# Antibody mutations against an Aha1-like C-terminal domain protein

The target is an Activator of Hsp90 ATPase homologue 1/2-like C-terminal domain-containing protein: MGHNIYFDLYINASKQQVFDAFCLPEHLNSWWTLKSSGQPELGATYNLNFTDTYNWFAKVSDIKPNEHFYLKMVNSDNDWMSTTFGITLEEDNNRTLVKFSHINWLENNHHYRFSAFCWSQLLQGLKNYIEKDIIIPFEKRN

The starting antibody Fv has a heavy chain (HC) and a light chain (LC): VH: EVQLVESGGGLVQPGGSLRLSCAASGFDLIDGKIHWVRKAPGKGLEWVARIQIVNGYTRYADSVKGRFTISADTSKNTAYLQMNSLRAEDTAVYYCSRYRIEDDEAKDYWGQGTLVTVSS VL: DIQMTQSPSSLSASVGDRVTITCRASQDVGIQLAWYQEKPGKAPKLLIYSASTLVSGVPSRFSGSRSGTDFTLTISSLQPEDFATYYCQQKNLSSWTFGQGTKVEIK

Folding the sequences together gives this model.
């Protein structure tokens, strides 16, 4: 039995713009991570980098360009190890509905609840990045 | 007051090199991107290159890729455009520019431009 | 790469005329579309951002609209200071693309 985090948000951009911003390392490093690497291809490994020595690894578990993208954790903090996160995108009247999920948490503990709050802040950052070209320096990101 | 000031333009022979500078004041470059845009005589505006300062990511127009390099020095609050292997078609006024939306308002800044002339 | 096809390349108009300039994106750019005014010897001046939002201090005779990948700049009543070259520009996170420009001349 797992616990899941879900968020829906609208972004005033195309599905391609949102897809690229979520999965390409250049963009990941603008709204979330510090020096991540990876390629948006099924089974490819992402390094989700947060400091010079703090790295999480995930594999692309499901992808359809401009439609959906999911990463399954391979090496991370223990609470994330069982989890998968990503987005599904739907076009809605000249904007994109972003359906975010972070699923298969083993416990509804402090880290789970804190991650949900952090995701809400990070997803707002993604929206601001795409719509307004706002780039928050890494040390100020949640 | 926010300002961008370009410098380093001049006359250069084909195949030569120049380095343009974009000195920023009134804001820190680290928080955004710097773009270079040029206007050649009798032509429209053409985007040239961009750097995202915080992480150093760069992008270039196909017309300059491999010949031009954009960079920044945050300690001097200055961006640079190194132009190598210059051609006659690179003759233009070069602008640096910064854009973002904050406080529900577009913050769109341009320098005055610096003229680069590539001629024998 | 995203191409911006702007038309017309030039037009002649009288003070008081309604002027319409169009721009078509080669693919969906969302609302990341701006309109610039350029005069000789001056840097481009932003008029409209996010397809339809007027920059503070720009006269209300300027307006922008979007229908899919088609964008329009309208000047409702042309003034003497409006004779200039106008550009649309898409503002992708990776790169910018300008239209070819529209020169608005006095008739």

Numbering is sequential along each chain, and residues without an HC or LC label belong to the target. The site spans helical residues around Glu26 and Tyr129, plus loops around Asn12, Asn94 and Asp133. Initially, HC Arg50 and HC Arg59 form salt bridges with Glu26, and HC Lys33 forms one with Asp133.

All structures and effects come from computed predictions, not measurements. Each variant is compared with its parent, the best design so far.

## HC Tyr57 to Trp

Q: True or false: this variant is predicted to bind less tightly than the parent.

A: True, the model has it binding less tightly. In CDR-H2, HC Tyr57 rests against Glu26 and hydrogen-bonds to Asn29. Trp reaches Pro25 as well as Glu26 but drops that bond. Hydrogen bonds also shift elsewhere, so the cause is uncertain; the larger ring may fit poorly.

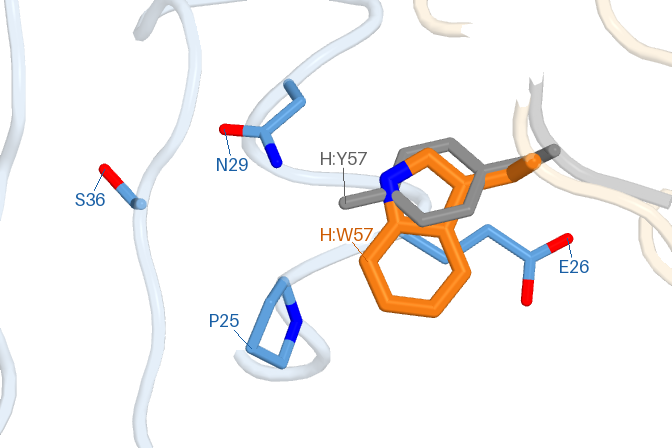
HC Tyr57 (old, gray) to Trp (new, orange), with target residues Pro25, Glu26 and Asn29 in blue. Here and below, any dashes link polar atoms that lie close in one sampled model; only those that persist from model to model count as bonds in the text.

## HC Tyr99 to Glu, LC Leu93 to Phe

Q: Does this variant gain or lose predicted affinity?

A: It loses much predicted affinity, and no reliable complex emerges. In the parent, HC Tyr99 in CDR-H3 grazes Asp133, while LC Leu93 in CDR-L3 nestles against His27, Tyr129 and Ile130. Glu might repel Asp133, or Phe might crowd its neighbors.

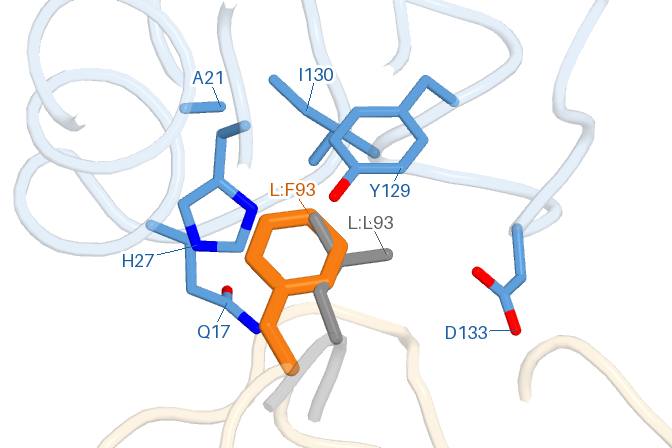
LC Leu93 to Phe, with His27, Tyr129 and Ile130.

## HC Tyr99 to Gln, HC Ile101 to Val

Q: Is tighter or looser binding expected?

A: Looser, by prediction. HC Gln99 makes no lasting target contact. HC Val101 still touches Lys132 but lacks the backbone hydrogen bond that Ile makes to it. Either mutation could have unsettled CDR-H3.

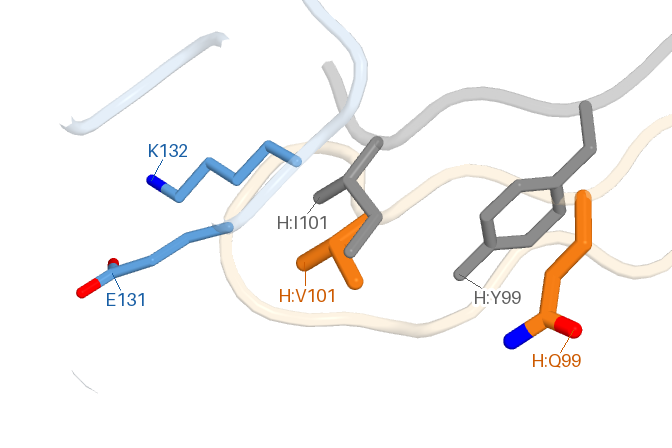
HC Ile101 to Val and HC Tyr99 to Gln, with Glu131 and Lys132.

## HC Tyr99 to Asn

Q: Would you expect this variant to bind less or more avidly?

A: Less avidly, in the model. Only a glancing contact with Asp133 disappears, which explains little. Tyr may instead help hold the loop in shape.

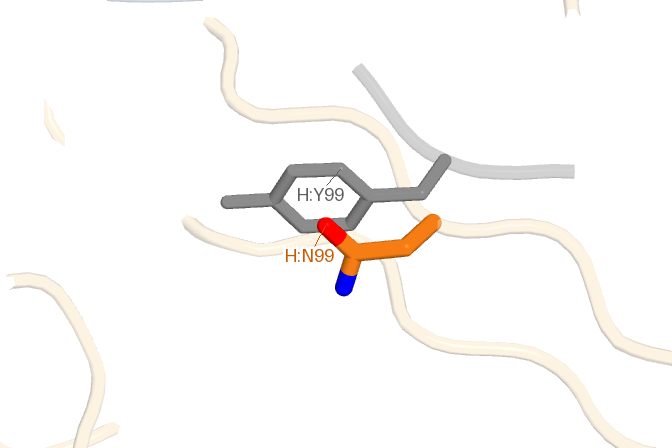
HC Tyr99 to Asn, with no target residue close enough to draw.

## HC Ile30 to Tyr

Q: Does this mutation raise, lower or preserve predicted binding?

A: It raises predicted binding, and the variant becomes the parent. HC Ile30 in CDR-H1 has no steady partner. Tyr lies against Pro137 and hydrogen-bonds to Glu139, while HC Asp31 also meets Pro137. Aromatic rings pair well with proline, and this extension of the interface probably explains the gain.

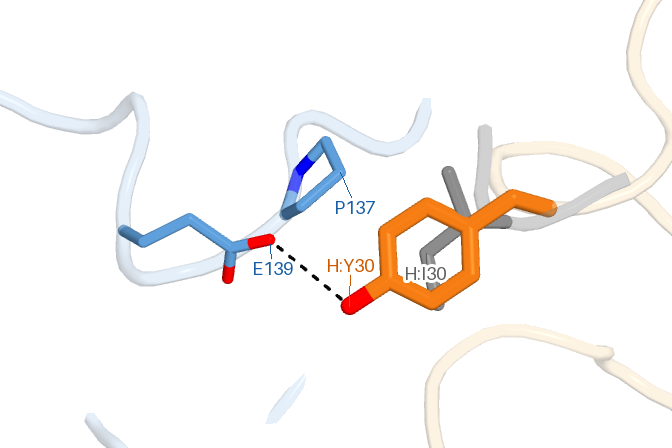
HC Ile30 to Tyr, with Pro137 and Glu139.

## HC Tyr99 to Trp, HC Ile101 to Arg

Q: True or false: this variant is predicted to bind less tightly than the parent.

A: True, weaker binding is predicted. Both positions keep their contacts, but HC Arg100 between them leaves Asp133. The bulkier residues may distort the loop, or the new Arg may sit uneasily beside positively charged Lys132.

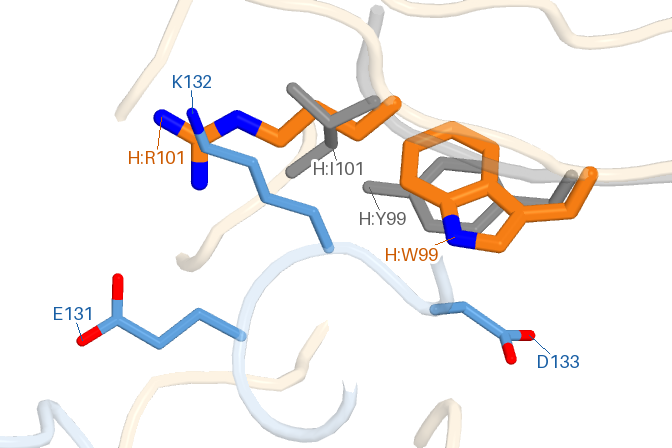
HC Ile101 to Arg and HC Tyr99 to Trp, with Lys132 and Asp133.

## HC Tyr30 to Ser, LC Leu93 to Thr

Q: Does this variant gain or lose predicted affinity?

A: Predicted affinity drops sharply, with no dependable binding pose. Ser is probably too short for Pro137 and Glu139, and Thr offers less nonpolar surface to Tyr129 and Ile130. Their shares of the loss cannot be separated.

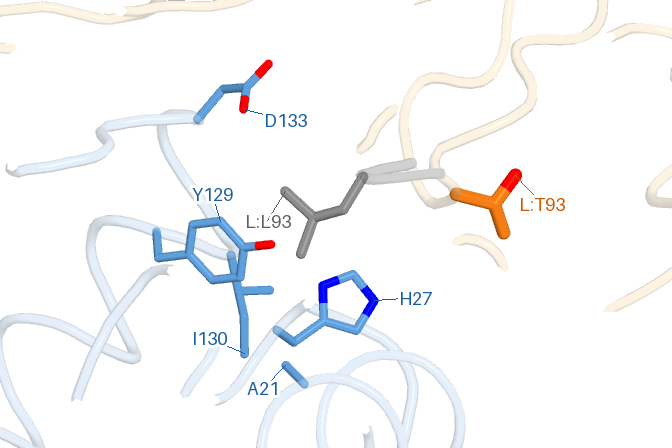
LC Leu93 to Thr, laid onto the parent's pose, with His27, Tyr129 and Ile130.

## HC Tyr57 to Phe, LC Leu93 to Ile

Q: Is tighter or looser binding expected?

A: Tighter, by prediction, and both mutations carry forward. HC Phe57 trades the Asn29 hydrogen bond for contact with Pro25, keeping Glu26. LC Ile93 retains Leu's partners and adds Ala21. HC Gln52 and HC Asn55 also gain hydrogen bonds.

Trp made the same trade at HC position 57 and fared worse, so reaching Pro25 is not enough. The smaller ring, the differently branched Ile, or both may fit better.

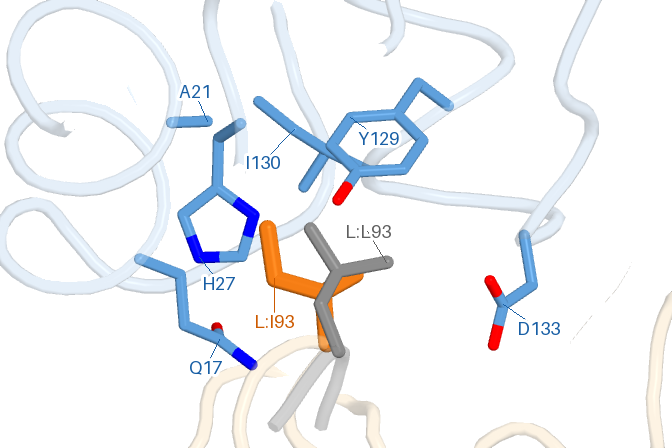
LC Leu93 to Ile, with Ala21, His27, Tyr129 and Ile130.

## LC Asp28 to Tyr

Q: Would you expect this variant to bind less or more avidly?

A: Less avidly, in the model. LC Asp28 in CDR-L1 touches Ser14 and lies near the like-charged Glu91. Tyr removes that charge, keeps Ser14, contacts Asn94 and hydrogen-bonds to the Asn94 and Arg95 backbone. These apparently favorable changes leave the loss unexplained.

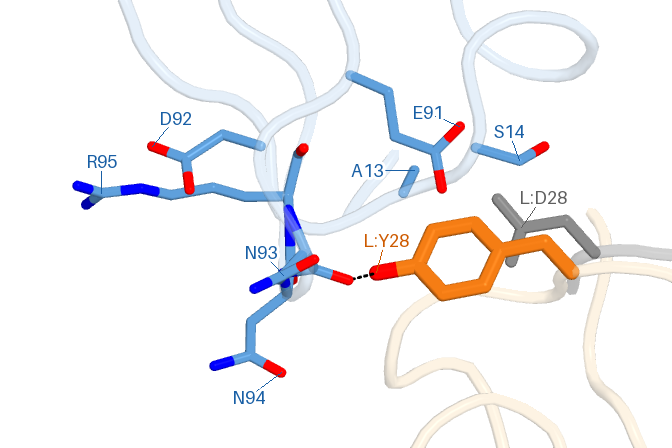
LC Asp28 to Tyr, with Ser14, Glu91, Asn94 and Arg95.

## HC Lys33 to Phe, HC Asn55 to Gln

Q: Do these mutations raise, lower or preserve predicted binding?

A: They lower predicted binding. In CDR-H1, HC Phe33 touches Tyr129, Asp133 and Ile135 but cannot replace Lys's salt bridge. In CDR-H2, HC Gln55 leans on Asn29, abandoning Asn's hydrogen bonds to Ser30 and the Glu26 backbone. HC Gln52 loses bonds too. The added packing apparently fails to compensate.

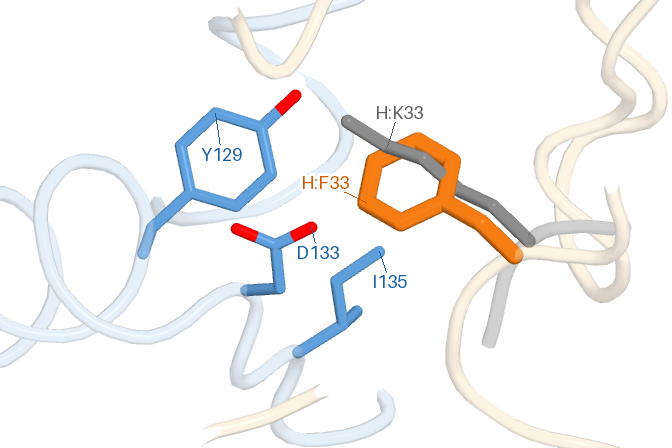
HC Lys33 to Phe, with Tyr129, Asp133 and Ile135.

## LC Gln32 to Lys

Q: True or false: this variant is predicted to bind less tightly than the parent.

A: False; predicted binding is roughly equal, so the parent stays. LC Gln32 hydrogen-bonds to the Asn12 backbone. Lys instead bonds to the Ile130 and Glu131 backbone and forms a salt bridge with Asp133, against which HC Lys33 stops packing. Gains and losses may cancel.

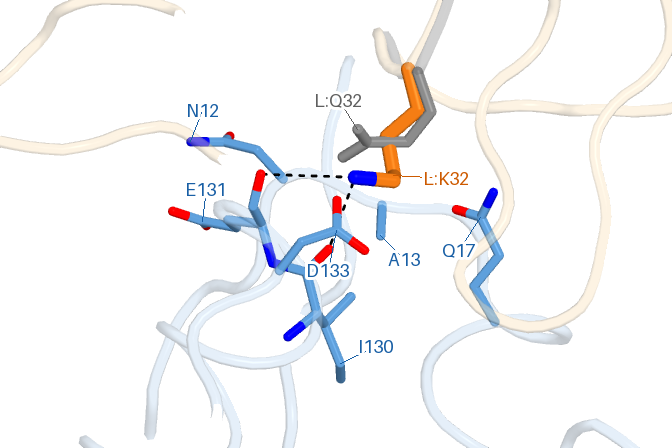
LC Gln32 to Lys, with Asn12, Ile130, Glu131 and Asp133.

## HC Lys33 to Ser

Q: Does this variant gain or lose predicted affinity?

A: It suffers a large predicted loss. Ser only brushes Asp133 and Ile135, the salt bridge vanishes, and contacts with the Glu26 backbone and Ala21 slip elsewhere. This single mutation suggests that Lys's reach and charge anchor the interface.

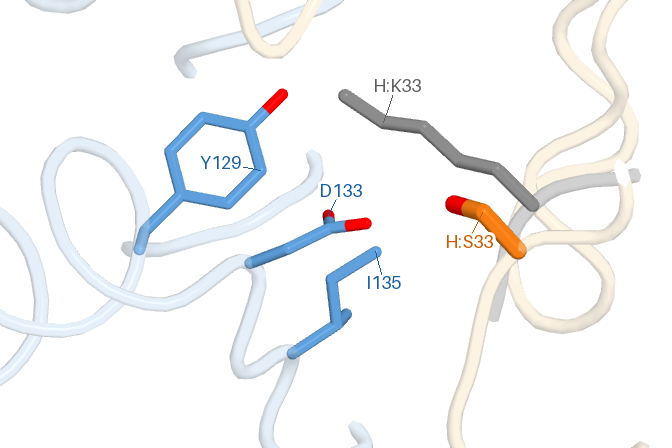
HC Lys33 to Ser, with Tyr129, Asp133 and Ile135.

## HC Asp31 to Ile

Q: Is tighter or looser binding expected?

A: Looser, by prediction. Ile touches Pro137 as Asp does, but HC Tyr30 loses its bond to Glu139 and HC Val54 leaves Pro137. The branched, nonpolar side chain may disturb its neighbors.

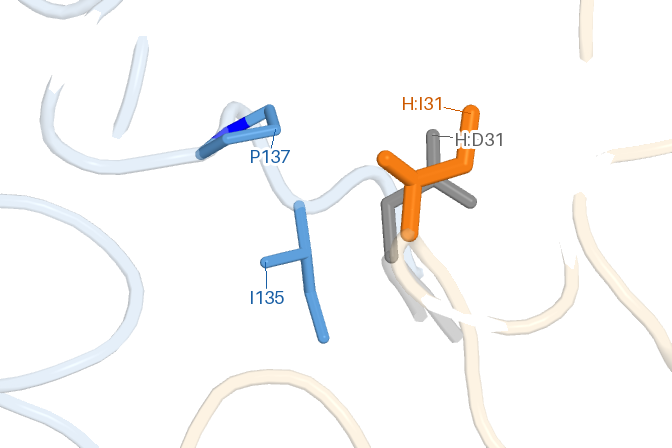
HC Asp31 to Ile, with Ile135 and Pro137.

## HC Phe57 to Thr, LC Ile93 to Asp

Q: Would you expect this variant to bind less or more avidly?

A: Far less avidly, in the model, which cannot place it with confidence. Thr removes the ring covering Pro25 and Glu26, while Asp would put a charge into the largely nonpolar patch around Ile130. Either could be costly.

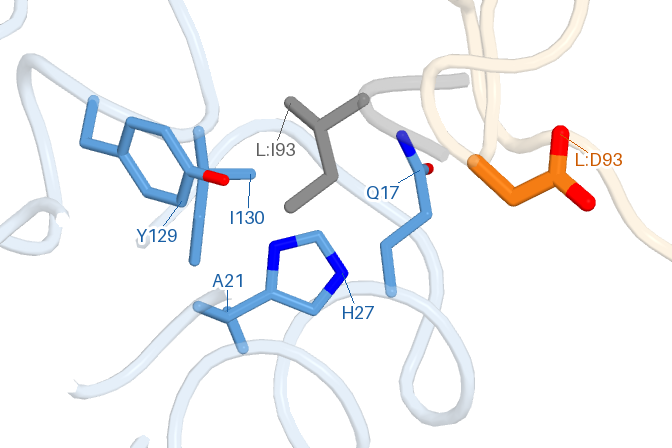
LC Ile93 to Asp, with Ala21, His27, Tyr129 and Ile130.

## HC Arg100 to Trp, LC Gly30 to Ser

Q: Do these mutations raise, lower or preserve predicted binding?

A: They raise predicted binding, and both join the parent. HC Trp100 rests against Asp133, as Arg does. In CDR-L1, Gly scarcely meets the target, whereas LC Ser30 touches Ala13 and hydrogen-bonds to the backbone of Asn12, Ala13 and Asn94. LC Gln32 and LC Arg66 give up their bonds to Asn12 and Asn94, and LC Gln32 finds Gln17 and the Ile130 backbone. A small hydroxyl plausibly suits these loops, though neither mutation is tested alone.

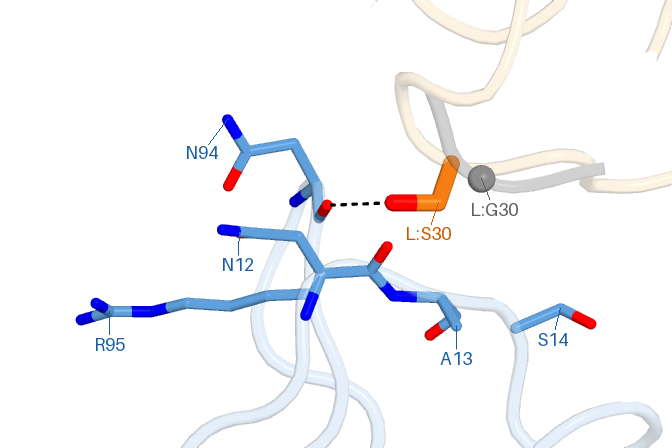
LC Gly30 to Ser, with Asn12, Ala13 and Asn94.

## HC Arg59 to Asp, LC Ile31 to Leu

Q: True or false: this variant is predicted to bind less tightly than the parent.

A: True, its computed binding is weaker. HC Asp59 loses Arg's salt bridge to Glu26 and finds no steady partner. LC Leu31 keeps Asn12 and adds Asn94. The charge reversal is the likelier cause, although it is not isolated.

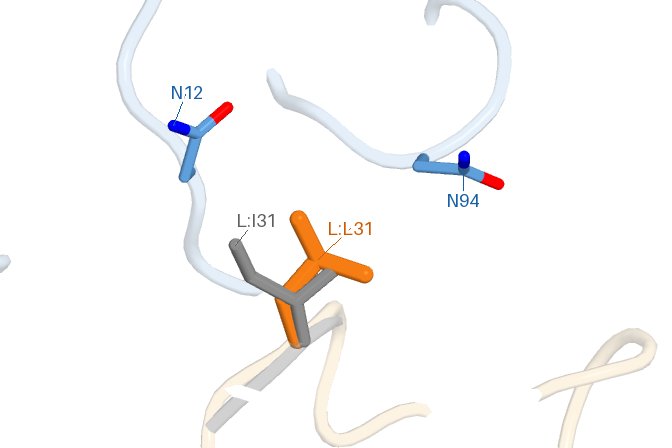
LC Ile31 to Leu, with Asn12 and Asn94.

## HC Gln52 to Ile

Q: Does this variant gain or lose predicted affinity?

A: It gains predicted affinity, and the mutation is kept. HC Gln52 touches Ile135 and hydrogen-bonds to Ser30, Tyr129 and the Glu26 backbone. Ile gives up all of these to lie against Glu26, while HC Lys33 gains contact with Tyr129. Burying a polar group means stripping away water, so Gln's bonds may be worth less than nonpolar packing here.

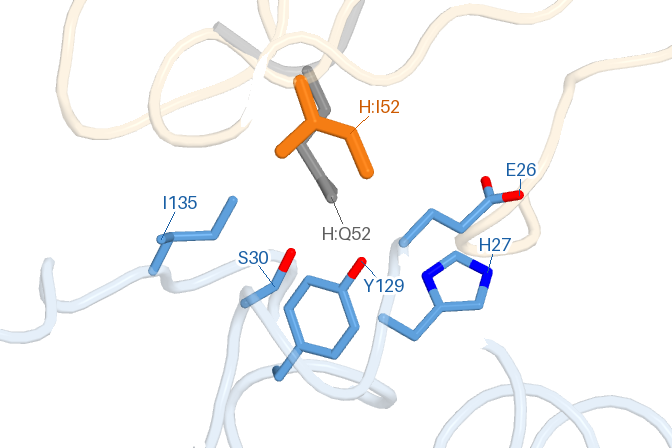
HC Gln52 to Ile, with Glu26, Ser30, Tyr129 and Ile135.

## What this target wants from a binder

The best design combines HC Tyr30, HC Ile52, HC Phe57, HC Trp100, LC Ser30 and LC Ile93. It is predicted to bind far better than the start, with a confidently modelled interface.

Its sequence is: VH: EVQLVESGGGLVQPGGSLRLSCAASGFDLYDGKIHWVRKAPGKGLEWVARIIIVNGFTRYADSVKGRFTISADTSKNTAYLQMNSLRAEDTAVYYCSRYWIEDDEAKDYWGQGTLVTVSS VL: DIQMTQSPSSLSASVGDRVTITCRASQDVSIQLAWYQEKPGKAPKLLIYSASTLVSGVPSRFSGSRSGTDFTLTISSLQPEDFATYYCQQKNISSWTFGQGTKVEIK

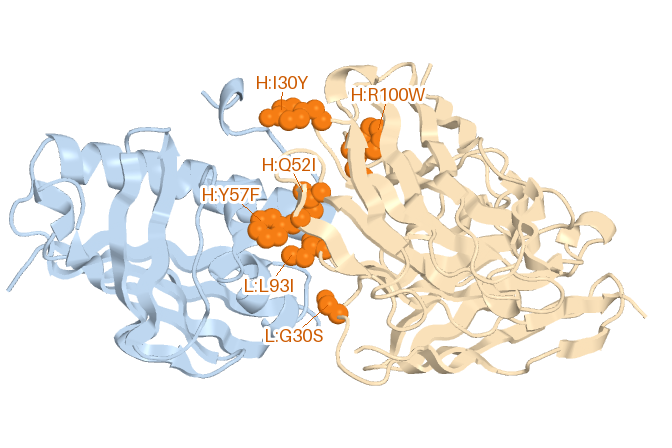
The final complex, with the target pale blue, the binder pale orange and the mutated side chains as orange spheres.

The predictions favor positive charges facing the target's acids: HC Lys33 at Asp133, and HC Arg50 and HC Arg59 at Glu26. They also favor HC Tyr30 reaching Pro137 and Glu139, beside HC Asp31, which pairs with Lys140 in the final model.

Nonpolar packing comes from HC Ile52 and HC Phe57 at Glu26, and from LC Ile93 among Ala21, His27, Tyr129 and Ile130. LC Ser30 and HC Ile101 hydrogen-bond to the target's backbone, and HC Trp100 covers Asp133. Support for HC Phe57, HC Trp100, LC Ser30 and LC Ile93 comes only from paired mutations.

The predictions disfavor replacing HC Lys33 or HC Tyr99, and placing Trp at HC 57, Ile at HC 31 or Tyr at LC 28. Paired variants also caution against Asp at HC 59 and against polar or aromatic side chains at LC 93.